The target was a BlaI/MecI/CopY family transcriptional regulator from a Clostridia bacterium, possibly a single domain of it: MNGPNFSDGEWKLMNLLWDENPLTIANMVHALRNDTGWGKATINIMLNRLAEKGAVRIEFDGRAKFFYPIIQRNDAVKQEAKSTLARINTGSLGLLISTMTKESALSDDEINELINILKKGGEDK

The starting design was an 89-residue minibinder: SKQALRVYFAMVLILFEENNPDIPQSFIEQIEDIMEDMARGAGSDSPAARAARREAEQKKNNLLGQATPDQRRKLKALFKIFETLAAQQ

The site was largely helical. It included a stretch from target Arg73 to Leu85 that mixed charged and nonpolar side chains, hydrophobic residues from Leu93 to Leu118, and Trp11 and Asn15. The binder met it mainly through helices 1 and 4.

All structures and binding outcomes here were computed, not measured. Each mutant was made from the best design so far, called the reference, and compared with it.

## Lys80Phe

Binder Lys80, on helix 4, formed a salt bridge with target Glu110. Lys80Phe left predicted binding about the same and was not kept. The ring lay against target Leu106 and Leu114, so nonpolar contact may have offset the lost ion pair.

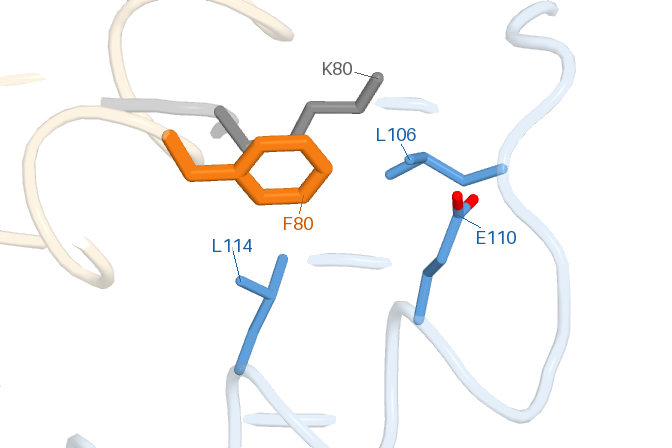
Lys80Phe near target Leu106, Glu110 and Leu114, with the old side chain gray, the new one orange and target residues blue. Only one of the repeated predictions is pictured each time, with dashes for its possible hydrogen bonds; the discussion ignores those that don't recur across predictions.

## Ala10Met

On helix 1, binder Ala10 only grazed target Val77 and Ala81. Ala10Met was predicted to boost binding and became the reference. Methionine rested on both residues and on Lys78, its flexible chain probably filling space that a methyl group left empty.

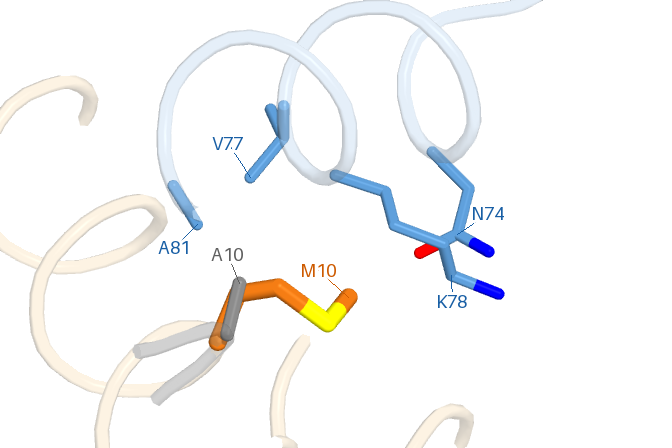
Ala10Met beside target Asn74, Val77, Lys78 and Ala81.

## Met11Glu

Binder Met11 lay against target Ala81, Thr84 and Leu85. Met11Glu gave a predicted gain and was carried forward. Glutamate kept these contacts and added target Leu118 as the pose shifted. Binder Tyr8 now reached target Leu118 and Lys119, while binder Glu18 lost a salt bridge to target Lys120. A carboxylate is an unexpected fit for such nonpolar neighbors, so the benefit may have come from the rearrangement.

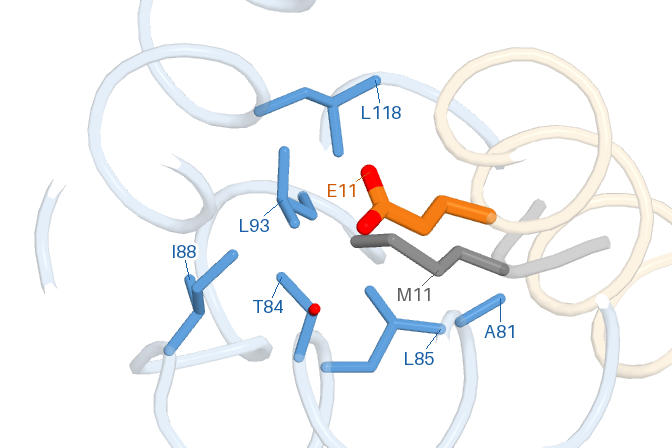
Met11Glu among target Ala81, Thr84, Leu85, Ile88, Leu93 and Leu118.

## Glu32Lys/Lys76Glu

Binder Glu32, on helix 2, made a hydrogen bond to target Asn74 and a salt bridge with Lys78, whereas binder Lys76, on helix 4, had no steady partner on the target. The double mutant ranked better and became the reference. Lys32 sat near the like charge of target Lys78, and Glu76 made no lasting contact. These contacts did not explain the gain, and neither change could be credited alone.

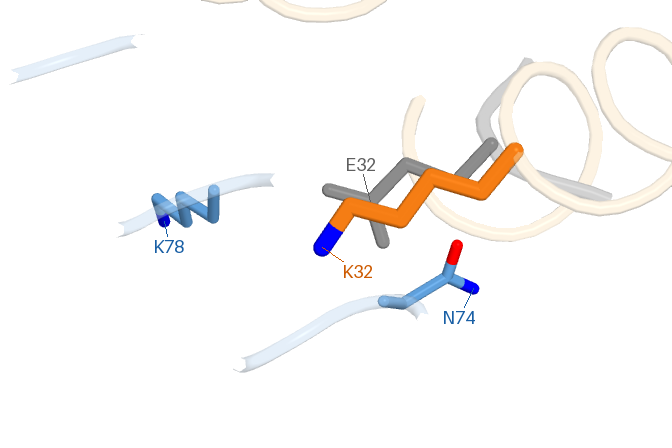
Glu32Lys beside target Asn74 and Lys78.

## Leu15Glu

Binder Leu15, on helix 1, nestled among target Leu85, Leu93, Leu96 and Met100. Leu15Glu was predicted to diminish binding and was dropped. Glutamate touched only target Leu93 and Ile97, suggesting that a polar group could not replace leucine's fit in this hydrophobic patch.

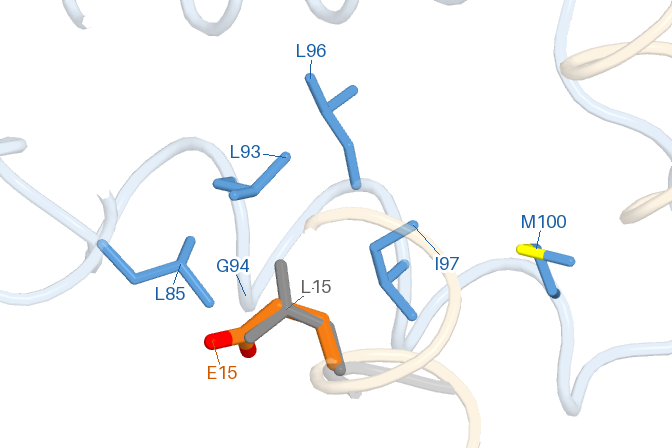
Leu15Glu among target Leu85, Leu93, Gly94, Leu96, Ile97 and Met100.

## Tyr8Ile/Met10Tyr

Binder Tyr8 leaned on target Leu118 and Lys119, and binder Met10 on target Val77, Lys78 and Ala81. Changing both brought a large predicted loss, and the reference stood. Ile8 had no steady target contact, and Tyr10 no longer touched Ala81. Shorter reach at position 8, a rigid ring at position 10, or both could have been responsible.

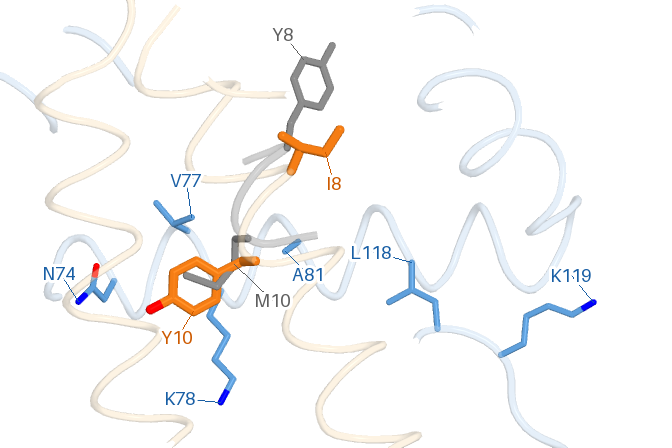
Tyr8Ile/Met10Tyr with target Asn74, Val77, Lys78, Ala81, Leu118 and Lys119.

## Val12Pro

Binder Val12 only brushed target Met100, Leu114 and Leu118. Val12Pro ranked far worse and was discarded. The complex could not be modelled with confidence. Proline lacks a backbone amide hydrogen and probably disrupted helix 1, which carried much of the interface.

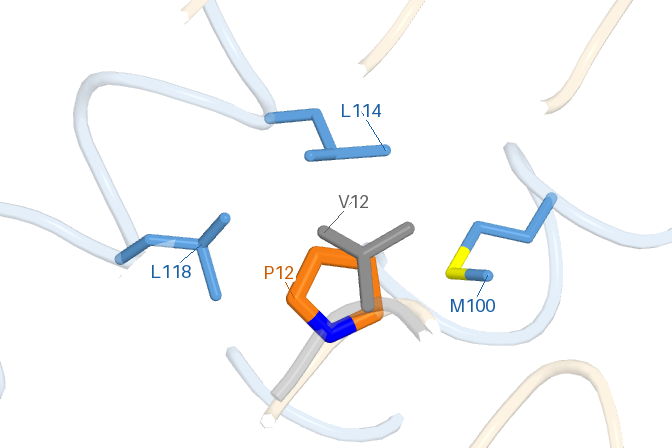
Val12Pro laid onto the reference pose, near target Met100, Leu114 and Leu118.

## Arg40Ala

On helix 2, binder Arg40 formed a salt bridge with target Asp19 but also lay near the positive target Arg73. Arg40Ala made little predicted difference and was not adopted. Alanine had no steady contact with the target, so attraction and repulsion may have been removed in similar measure.

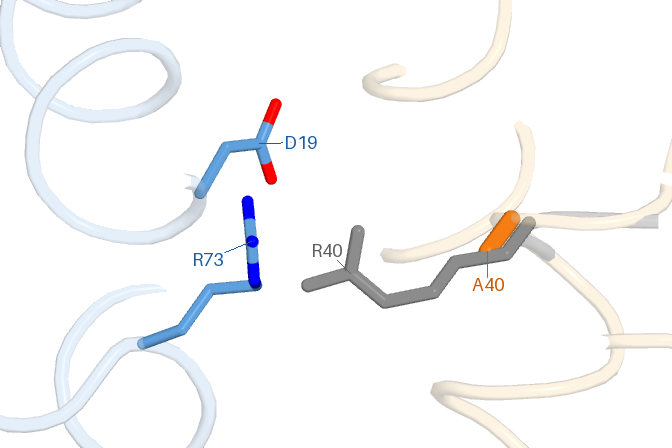
Arg40Ala near target Asp19 and Arg73.

## Leu85Tyr

Binder Leu85, on helix 4, rested on target Ile115. Leu85Tyr was predicted to destabilize the complex greatly and was rejected. Tyrosine found no steady partner, the pose shifted, and binder Tyr8 and Glu11 both left target Leu118. The larger, polar-tipped ring apparently could not take leucine's place.

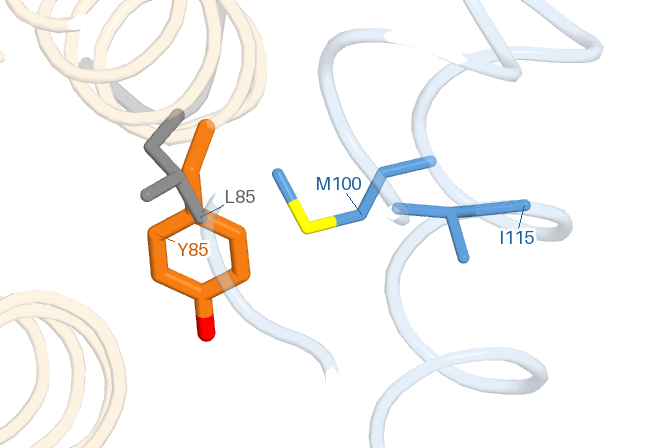
Leu85Tyr with target Met100 and Ile115.

## Val7Tyr

Binder Val7, on helix 1, sat against target Glu80 and Ala81. Val7Tyr was predicted to bind far worse and was set aside. Tyrosine retained both contacts and added a hydrogen bond to target Thr84. The contacts did not account for the loss, although the ring may have been too bulky for a close approach between helices.

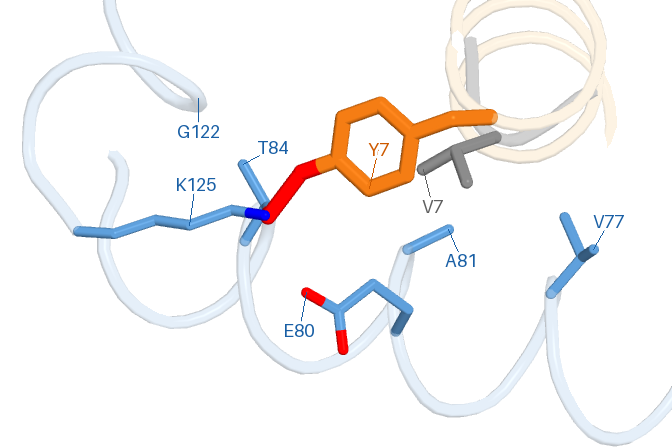
Val7Tyr with target Val77, Glu80, Ala81, Thr84, Gly122 and Lys125.

## Leu15Gln

Leu15Gln placed a neutral amide where binder Leu15 met target Leu85, Leu93, Leu96 and Met100. The predicted loss was large, and leucine stayed. Glutamine touched only target Leu93, and the shifted pose drew binder Tyr8 and Glu11 off target Leu118. Since glutamate had also failed, the problem was probably polarity and lost packing rather than charge alone.

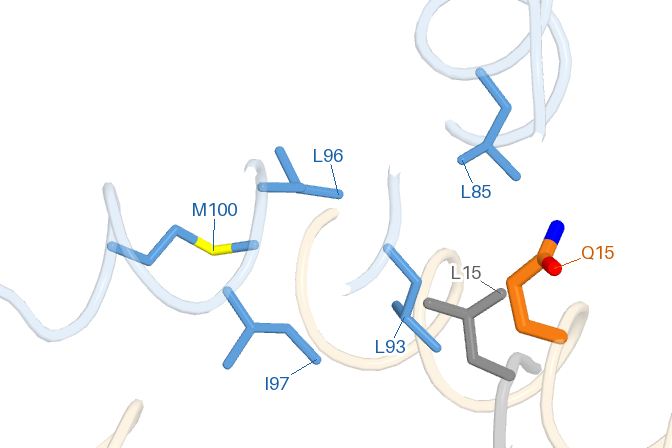
Leu15Gln among target Leu85, Leu93, Leu96, Ile97 and Met100.

## Arg6Glu/Arg73Gln

Binder Arg6, on helix 1, hydrogen-bonded to target Asn15 and lay along target Val77 and Arg73, despite the latter's like charge. The binder's own Arg73, on helix 4, skimmed target Lys102 and Glu103. The double mutant ranked worse and was not kept. Glu6 retained only target Val77, Gln73 bonded to the backbone of target Glu103, and binder Glu36 lost its salt bridge with target Arg73. This mutant alone could not separate the two changes.

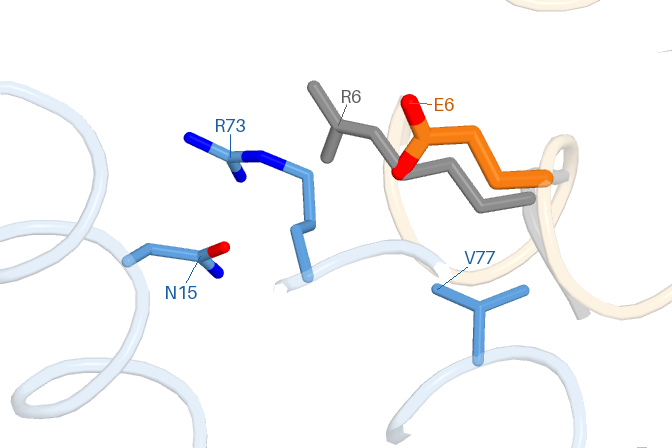
Arg6Glu beside target Asn15, Arg73 and Val77.

## Glu11Arg

Binder Glu11 contacted target Ala81, Thr84, Leu85 and Leu118. Reversing its charge with Glu11Arg was predicted to diminish binding sharply, so glutamate remained. Arginine kept these partners and added hydrogen bonds to target Thr84 and the Leu118 backbone, but binder Tyr8 lost its hold on target Leu118. Arginine's length or charge may have unsettled the neighboring packing.

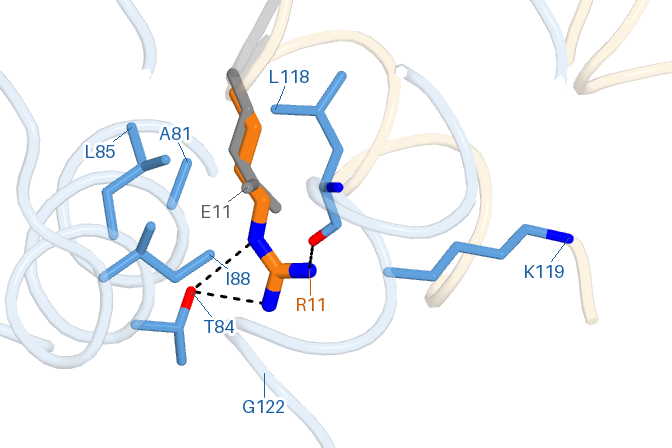
Glu11Arg among target Ala81, Thr84, Leu85, Ile88, Leu118, Lys119 and Gly122.

## Arg6Glu

Here binder Arg6, which touched target Asn15, Arg73 and Val77, was changed alone. Arg6Glu was predicted to bind worse and was dropped. Again only the Val77 contact survived, and binder Glu36 lost its bridge to target Arg73. This change was therefore enough to produce a loss like the double mutant's. Arginine's reach and hydrogen bond seemed to outweigh the nearby like charge.

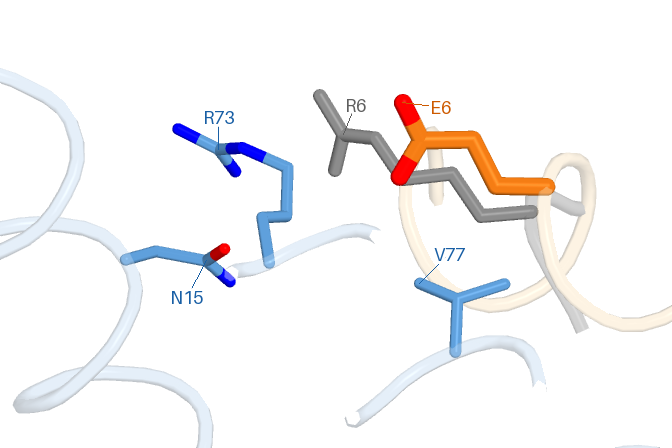
Arg6Glu alone, with target Asn15, Arg73 and Val77.

## Arg40Lys

Arg40Lys preserved the positive charge of binder Arg40, which lay near target Asp19 and Arg73. The mutant ranked about level with the reference, which was retained. Like alanine, lysine made no steady target contact, suggesting that this position contributed little overall.

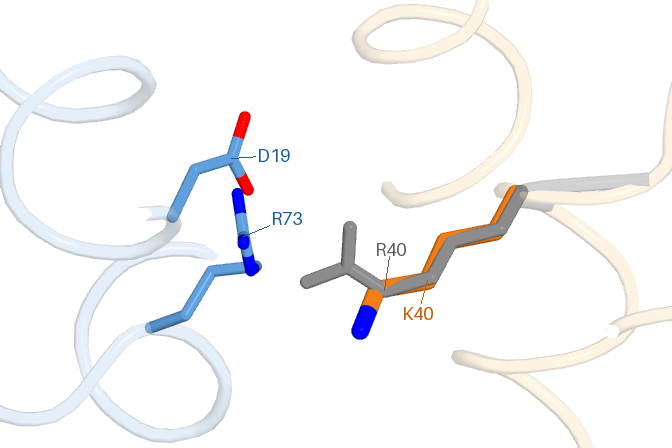
Arg40Lys near target Asp19 and Arg73.

## Leu15Tyr/Ala77Gln

Binder Leu15 occupied the patch around target Leu93, while binder Ala77, on helix 4, made only glancing contact with target Leu106. Together the changes were predicted to destabilize the complex, and neither was kept. Tyr15 hydrogen-bonded to target Thr90 and touched Leu85, Leu93, Gly94 and Ile97, but left Leu96 and Met100. Gln77 reached target Met100, Ala105 and the Leu106 backbone. Leucine's fit may again have been missed, though either change could have caused the loss.

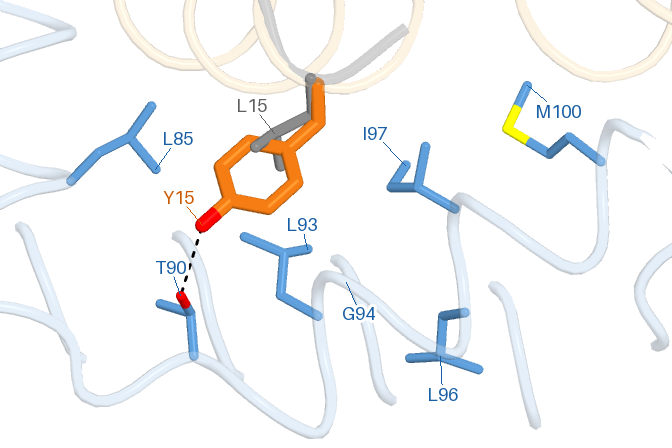
Leu15Tyr among target Leu85, Thr90, Leu93, Gly94, Leu96, Ile97 and Met100.

## Ile81Phe

Binder Ile81, on helix 4, fitted against target Leu106, Ile111 and Leu114. Ile81Phe gave a predicted loss and was rejected. The ring gained target Ile97, Met100 and Thr101 but lost Ile111. The pose shifted, separating binder Tyr8 from target Leu118 and Lys119, and binder Arg6 from target Asn15. The extra bulk seemed to be accommodated at the expense of contacts elsewhere.

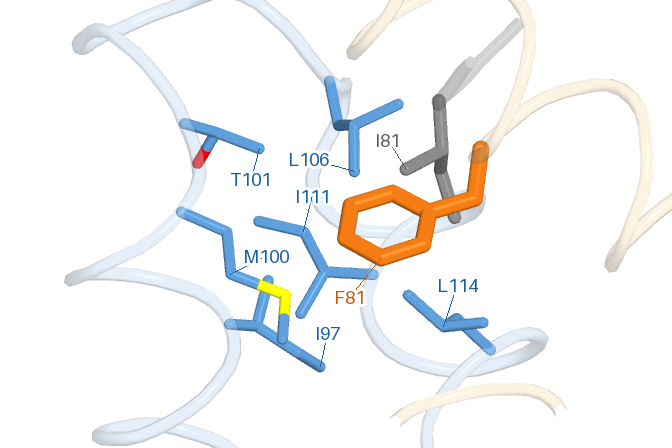
Ile81Phe among target Ile97, Met100, Thr101, Leu106, Ile111 and Leu114.

## Glu11Met

Glu11Met restored the starting residue where binder Glu11 touched target Ala81, Thr84, Leu85 and Leu118. It ranked far worse, and the reference stood. Methionine did not contact target Leu118, and in the shifted pose binder Tyr8 left target Leu118 and Lys119, while binder Lys80 lost a salt bridge with target Asp108. This supported the inference that glutamate favored a better arrangement of the whole interface.

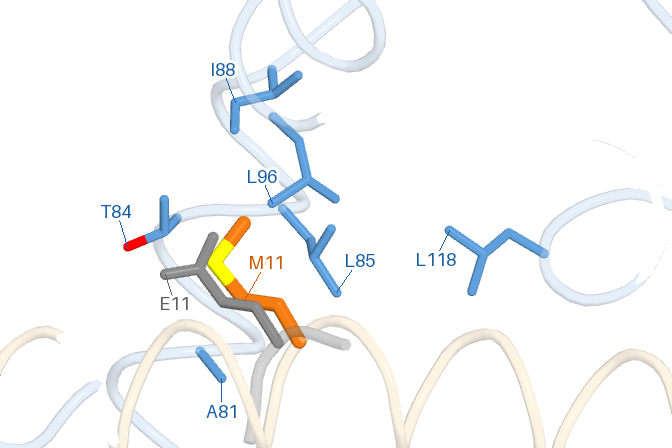
Glu11Met among target Ala81, Thr84, Leu85, Ile88, Leu96 and Leu118.

## What the predictions favored

The best design, Ala10Met/Met11Glu/Glu32Lys/Lys76Glu, ranked far better than the start and had a confidently predicted interface: SKQALRVYFMEVLILFEENNPDIPQSFIEQIKDIMEDMARGAGSDSPAARAARREAEQKKNNLLGQATPDQRRKLEALFKIFETLAAQQ

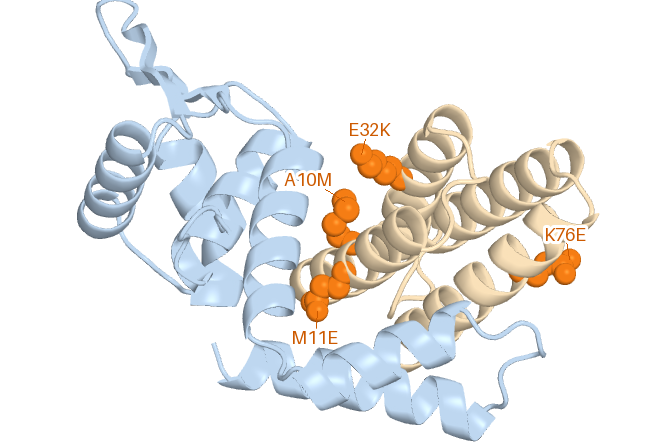
The final complex, with the target pale blue, the binder pale orange and side chains that differ from the start as orange spheres.

On binder helix 1, the predictions favored a long hydrogen-bond donor at position 6 for target Asn15, compact valine at 7, and flexible methionine at 10 against target Val77, Lys78 and Ala81. Glutamate was preferred at 11, in a pose that set binder Tyr8 on target Leu118 and Lys119, and leucine at 15 for the patch around target Leu93. On helix 4, branched aliphatic residues suited position 81, facing target Leu106, Ile111 and Leu114, and position 85, facing target Ile115. Binder positions 40 and 80 tolerated the changes tried, and Lys32 and Glu76 were supported only as a pair.

The predictions argued against proline within helix 1, polar residues at binder position 15, and aromatic rings at 7, 81 and 85. Added contacts and hydrogen bonds did not ensure a predicted gain, particularly when binder Tyr8 lost its place on target Leu118.